Student: Which surface of the target does this binder cover?

Tutor: It lies across two helical stretches and a neighboring loop of the Cryptic loci regulator 2 N-terminal domain-containing protein from Aureobasidium. The structures and effects we discuss are all model predictions, untested by experiment.

Student: Here is the target: MAQPRLQLDLSRLTSDGTTLGPSRRIYYPLADSHMLKLLTMRFNESATSVLYWGIEMEFVGALPHGFSEWTHDTSGQGVTINEVFGSPRNIRYRSGSHFLGHVEEIMRANENTIRVQIQNYQPNNAQNNSQMHVQNTAINCGC

And here is the 65-residue starting minibinder: SVSLPDLIRRYRRTLRDYRRARYELAHPDDDRDRDDAAYTAEYYRGELRLFRELIRRKRREMAAA

Here is the predicted structure of the unmutated complex.
Amino acid sequence: MAQPRLQLDLSRLTSDGTTLGPSRRIYYPLADSHMLKLLTMRFNESATSVLYWGIEMEFVGALPHGFSEWTHDTSGQGVTINEVFGSPRNIRYRSGSHFLGHVEEIMRANENTIRVQIQNYQPNNAQNNSQMHVQNTAINCGC
Amino acid sequence: SVSLPDLIRRYRRTLRDYRRARYELAHPDDDRDRDDAAYTAEYYRGELRLFRELIRRKRREMAAA
């Protein structure tokens, strides 16, 4: 079992986020850790993490710069809606799966930076050598 | 490395999530729920295709050992 995960701070990546959030007072912010946990779970369950990156990751720190998650109570009946704001196309993401797709776009735009972090993660770890082998196979097959 | 049973487990979970997104796409509460479900269904459809390829490669790898 590959238990160690590369810790990736999404807020250090070059981002397309607008910093724009909701203007209405019915919204209140959620801590970034809420969406980071969802993204981590969805990423590590994905085929893309195996095929393209070849490594499990823990998303840490903060969301990509300019993105933020907010919640509001739709009626006072205890029904809440969570939305991620900050899309330059004014998309409001209502699920971790929808936002993960955009986070993956940001990650691919930062590929060189992330590949350096993957390389540095493995100085003396035989488990990481096994993950590097899978990554090389995935890259070759992805062409 | 990811084992064949683990790949199959992830595939089955992805299939359930895809089917749920397809249901929500057919029964949206509003336009934003429809757009979210449409994206999510398409994302998982792509993931299912990739899992089938990963499982096929893993089976070939094991058979060649």

What happens with R to K at position 32, E to G at 47 and R to I at 57?

Tutor: That mutant scores far below the start, with no reliable placement on the target. Binder E47, in the second helix, hydrogen-bonds to target T48 and the backbone of A47 and T48. Glycine cannot supply those side-chain bonds and tends to loosen helices, making it the likeliest culprit, though the replacements are not separated.

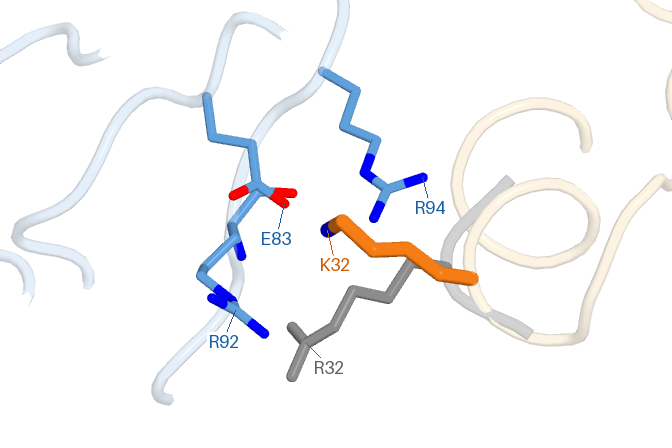
R to K at position 32, overlaid on the earlier pose, with the old side chain gray, the new one orange and target E83, R92 and R94 blue. The close-ups each come from a single predicted structure, whose polar contacts are dashed; the text goes by what most predictions agree on, which may be fewer bonds.

Student: What about D to E at position 30, R to P at 32 and E to S at 47?

Tutor: Predicted affinity falls sharply, and no convincing complex forms. Serine is probably too short to reproduce the bonds of binder E47, proline may distort the second helix, and the salt bridge from binder D30 to target R94 may be disturbed.

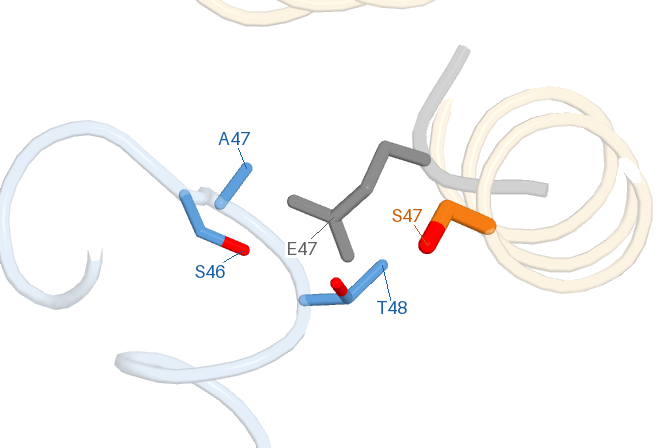
E to S at position 47, beside target S46, A47 and T48.

Student: And D to E at position 36 alone?

Tutor: Computed binding goes up, making this the running best. The longer side chain keeps hydrogen bonds to target H98 and the R94 backbone, gives up S95, and reaches I91 and Y93. Binder Y39 trades target H98 for Y93 and H102, while binder D30 loses its salt bridge. The broader packing plausibly outweighs the losses.

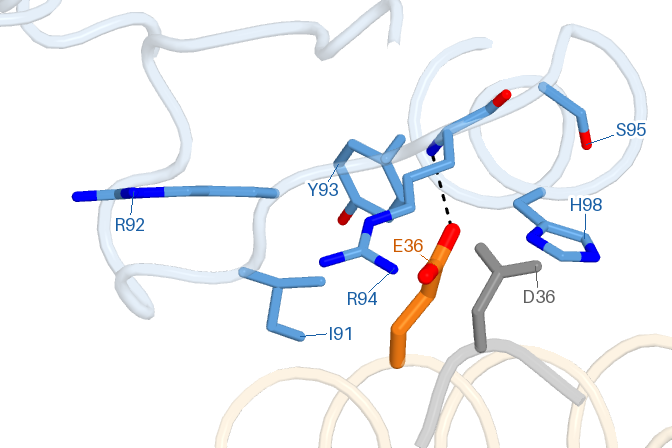
D to E at position 36, among target I91, Y93, R94, S95 and H98.

Student: Keeping E36, what comes of R to A at position 32, T to S at 40 and L to F at 54?

Tutor: The calculation strongly disfavors them and cannot place the binder confidently. Binder T40 rests against target H98, and binder L54 fits against target A47, V50 and L51. Serine removes a methyl group and phenylalanine may crowd that nonpolar patch, so either could contribute.

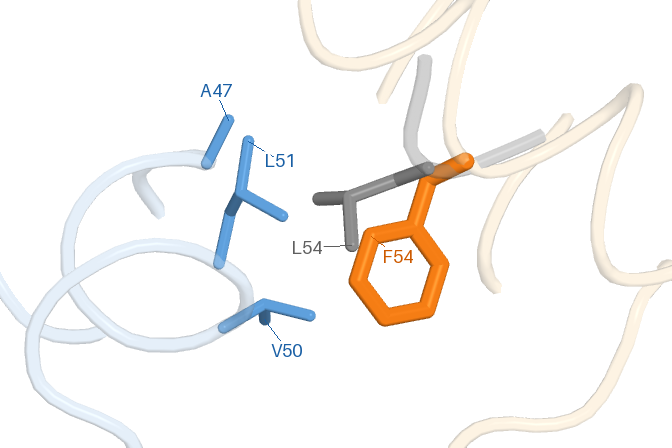
L to F at position 54, with target A47, V50 and L51.

Student: How about D to F at position 33, L to I at 50 and R to E at 57?

Tutor: These are predicted to destabilize the complex greatly. The binder shifts, and its position 33 exchanges a salt bridge with target R94 for contact with I81. Binder L50 touches target A47, T48 and L51, whereas isoleucine reaches only A47. New bonds from binder R10 to target S49 and E56 apparently cannot compensate.

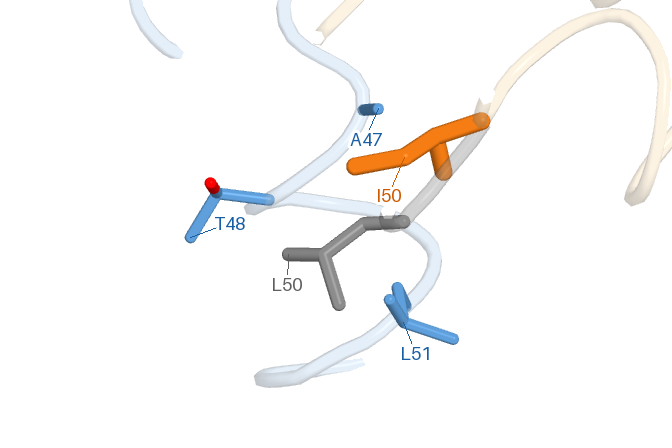
L to I at position 50, near target A47, T48 and L51.

Student: What does R to S at position 32 do by itself?

Tutor: It scores level with the running best, so arginine stays. Binder R32 lies against target R92 despite their shared positive charge, while serine only grazes N90 and R92. Binder D17 also loses its salt bridge to target R42. Reduced repulsion may offset the lost contacts.

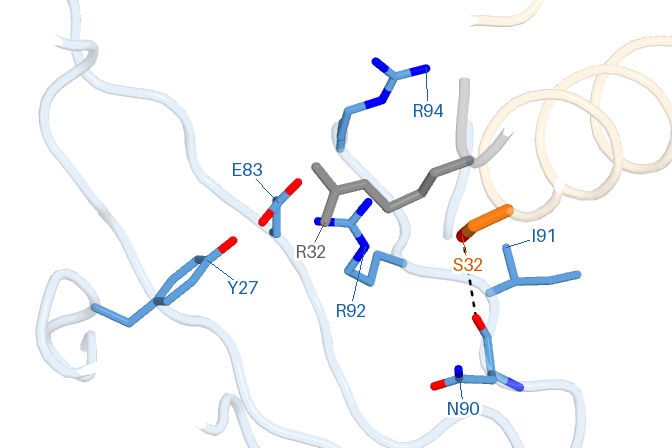
R to S at position 32, with target N90, R92 and R94 among its neighbors.

Student: And R to H at position 13, Y to H at 44 and L to F at 54?

Tutor: Computed binding drops steeply, leaving no trustworthy pose. Mostly neutral histidine would poorly replace the salt bridge from binder R13 to target E45, whereas binder Y44 has little contact to lose. F54 again accompanies a large loss, but never appears alone.

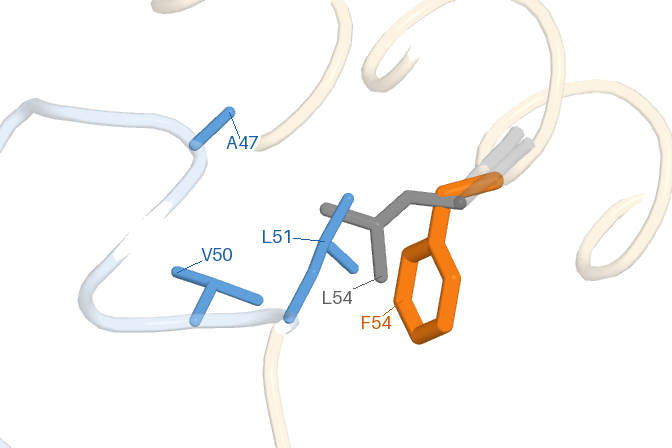
L to F at position 54, beside target A47, V50 and L51.

Student: What about D to E at position 29?

Tutor: Predicted affinity is essentially unchanged, and the replacement is not kept. Neither side chain at this binder loop position makes lasting contact with the target.

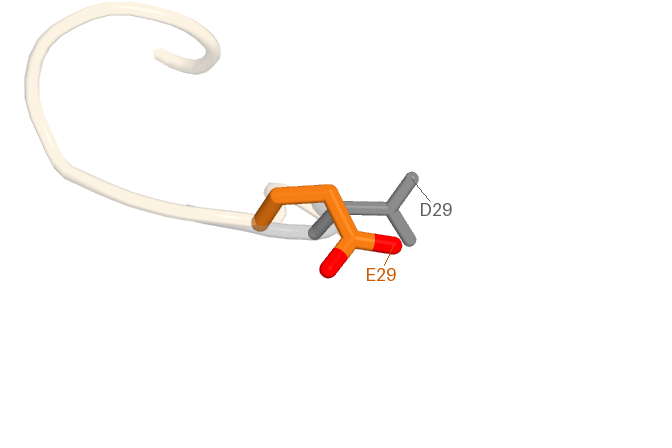
D to E at position 29, with no target residue close enough to show.

Student: Suppose we take R to A at position 32, E to Y at 36 and Y to E at 44?

Tutor: This mutant scores below the running best. Binder Y36 keeps a hydrogen bond to target H98 but loses I91 and the R94 backbone bond. Binder A32 leaves target R92, and binder E44 merely brushes target H98. Binder Y39 and Y43 also lose packing against target H102 and L100, respectively, suggesting a looser fit overall.

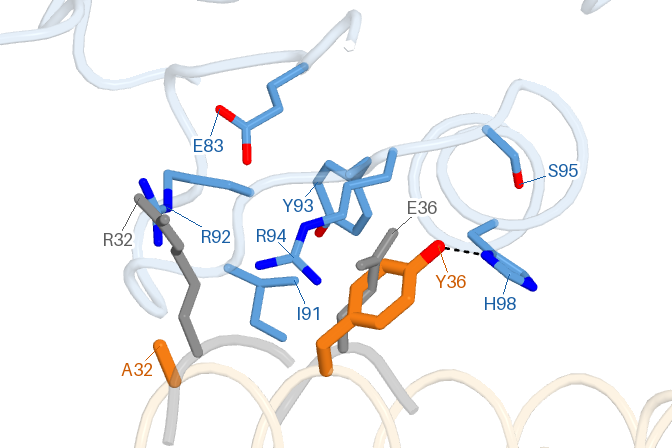
E to Y at position 36 and R to A at 32, with target I91, R92, Y93, R94 and H98.

Student: How do R to Y at position 13, Y to F at 43 and R to F at 57 fare?

Tutor: They are heavily disfavored by the calculation, with no dependable bound structure. Phenylalanine lacks the hydroxyl through which binder Y43 bonds to target E104, and tyrosine at 13 cannot form a salt bridge with target E45. Losing those polar links may explain it.

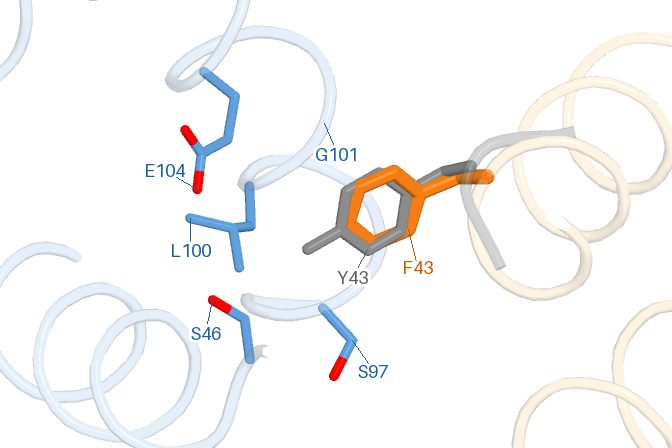
Y to F at position 43, near target L100, G101 and E104.

Student: What follows from E to M at position 36, Y to H at 39 and L to R at 50?

Tutor: Predicted affinity rises, and all three enter the running best. Binder M36 lies against target I91, Y93, R94 and H98 without glutamate's hydrogen bonds, suggesting that a flexible nonpolar chain suits this patch. Binder H39 keeps target I91, Y93 and H102 as neighbors, but bonds to R89 instead of E105 and the H102 backbone.

Binder R50 gives up target A47, retains L51 and adds a hydrogen bond to T48. Elsewhere, binder E24 gains a bond to target H98, and binder Y44 one to the target's S97 backbone. No single replacement can take the credit.

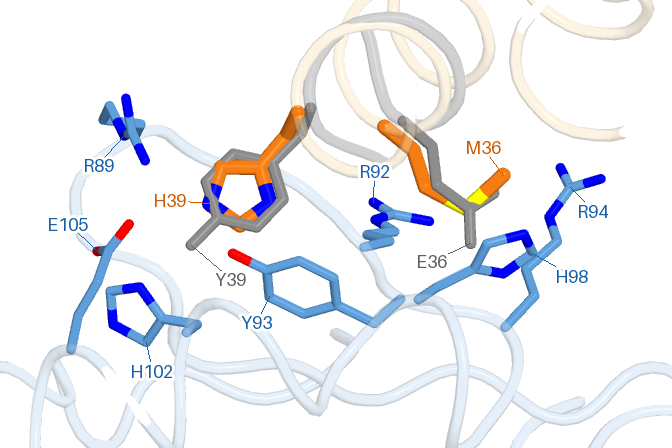
Y to H at position 39 and E to M at 36, among target R89, Y93, R94, H98, H102 and E105.

Student: From there, what about R to M at position 10, E to G at 47 and L to F at 54?

Tutor: The mutant scores far below the running best, and its placement is uncertain. Methionine cannot reproduce the salt bridge from binder R10 to target E45, or its bond to the target's N44 backbone. G47 and F54 are already suspects, so the blame stays unassigned.

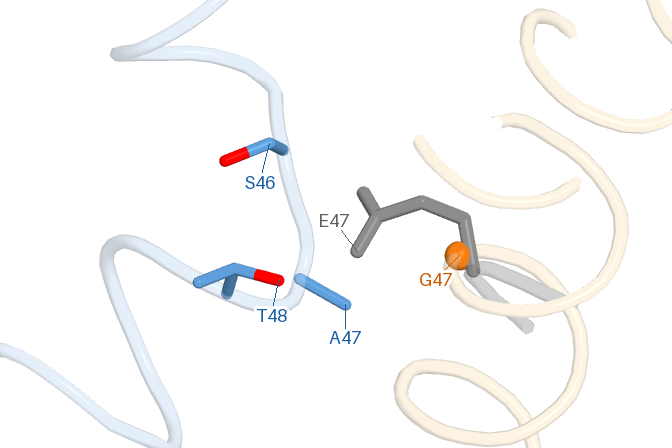
E to G at position 47, overlaid on the earlier pose beside target S46, A47 and T48.

Student: And M to R at position 36?

Tutor: Computed binding holds steady, so methionine remains. Arginine still lies against target I91, R94 and H98 and adds a bond to the R92 backbone, but it leaves Y93 and brings positive charge near R94. Binder E24 and D33 lose their links to target H98 and R94. Gains and losses seem to cancel.

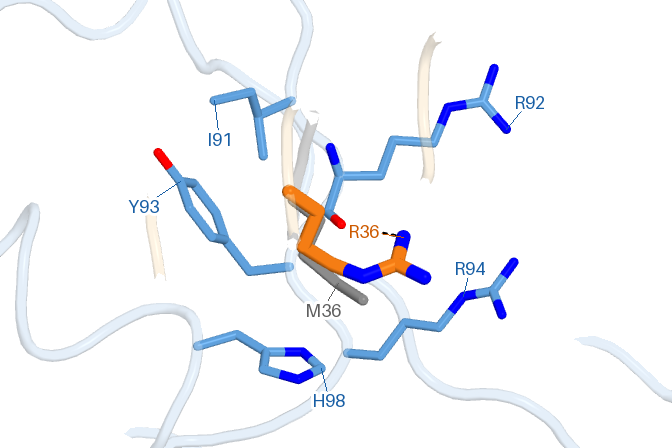
M to R at position 36, with target I91, R92, Y93, R94 and H98.

Student: What does D to E at position 17 do?

Tutor: The calculation has no real preference, and D17 stays. Its salt bridge to target R42 gives way to faint contact with S97, while target I91 exchanges binder H39 for binder D35. That bridge appears dispensable here.

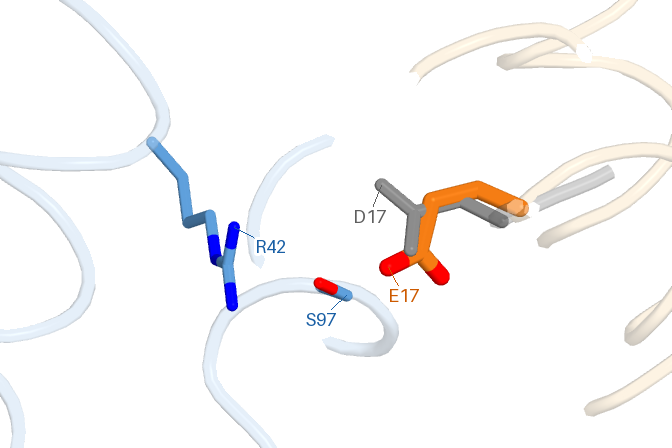
D to E at position 17, near target R42 and S97.

Student: How about E to L at position 24?

Tutor: Predicted affinity barely moves, and leucine is not adopted. It loses the hydrogen bond to target H98 and makes no lasting contact, so that bond from the binder's first helix probably contributes little.

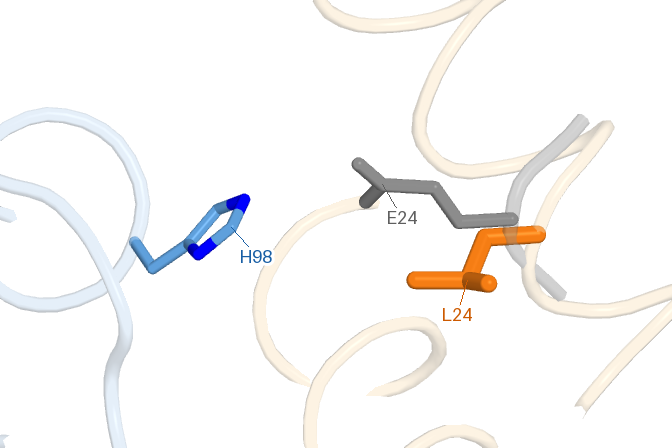
E to L at position 24, with target H98.

Student: What happens with R to N at position 9, M to F at 36 and E to D at 47?

Tutor: They are predicted to destabilize the complex severely, and no clear pose emerges. Binder R9 has no regular target partner. Aspartate at 47 keeps the charge but may fall short of target A47 and T48, while a rigid ring at 36 may fit less well than methionine.

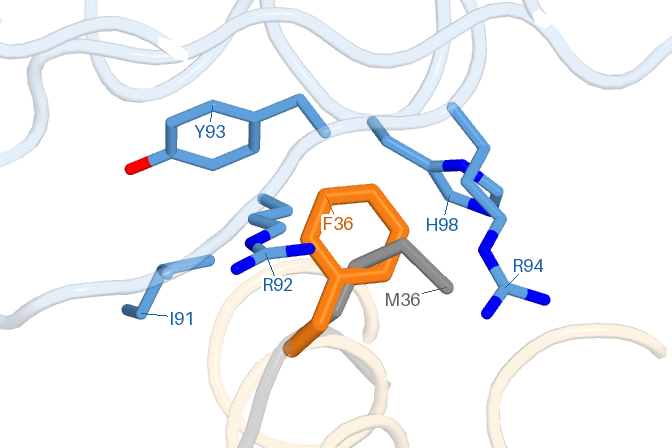
M to F at position 36, overlaid on the earlier pose among target I91, Y93, R94 and H98.

Student: And R to M at position 10, E to V at 24 and R to M at 57?

Tutor: Computed binding goes down a long way, without a credible docked arrangement. Binder R57 only skims target L51, and position 24 tolerates leucine, which points toward losing binder R10's links to target N44 and E45. However, valine could also weaken the first helix.

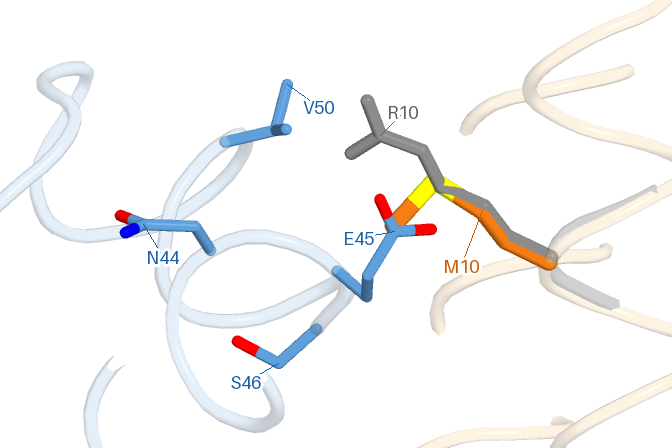
R to M at position 10, overlaid on the earlier pose near target N44, E45, S46 and V50.

Student: Which design comes out best overall?

Tutor: The one with D to M at position 36, Y to H at 39 and L to R at 50 relative to the start. It scores above the start and has a confidently predicted interface: SVSLPDLIRRYRRTLRDYRRARYELAHPDDDRDRDMAAHTAEYYRGELRRFRELIRRKRREMAAA

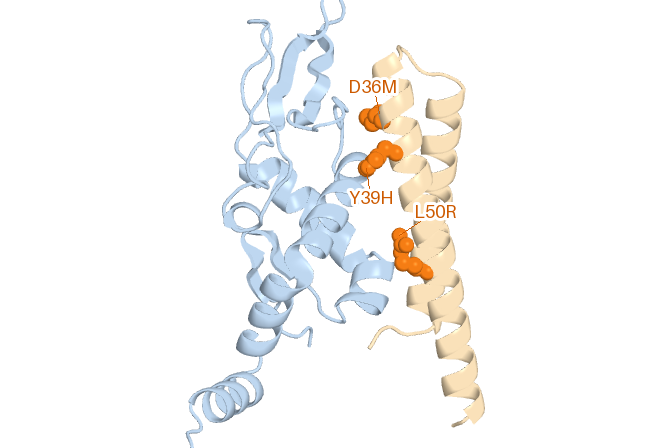
The whole final complex, with the target pale blue, the binder pale orange and side chains that differ from the start as orange spheres.

Student: So what does this target want from a binder?

Tutor: The predictions favor a long, flexible side chain at binder position 36 that reaches target I91 and H98. Glutamate scores above aspartate there, and methionine and arginine score alike. Together with M36, they favor hydrogen-bonding side chains at binder positions 39 and 50: histidine facing target R89 and arginine facing target T48.

They also favor keeping binder E47 for the target backbone at A47 and T48, binder L54 for the nonpolar patch, binder Y43 for target E104, and binder D33 for target R94. On the first helix, R10 and R13 supply positive charge opposite target E45. Binder positions 17, 24, 29 and 32 tolerate the single replacements tried.

The calculations argue against shortening binder E47, removing the charge at 10 or 13, or putting aromatic rings at 33, 36 or 54. Those warnings come from mutants with several replacements, so each remains an inference.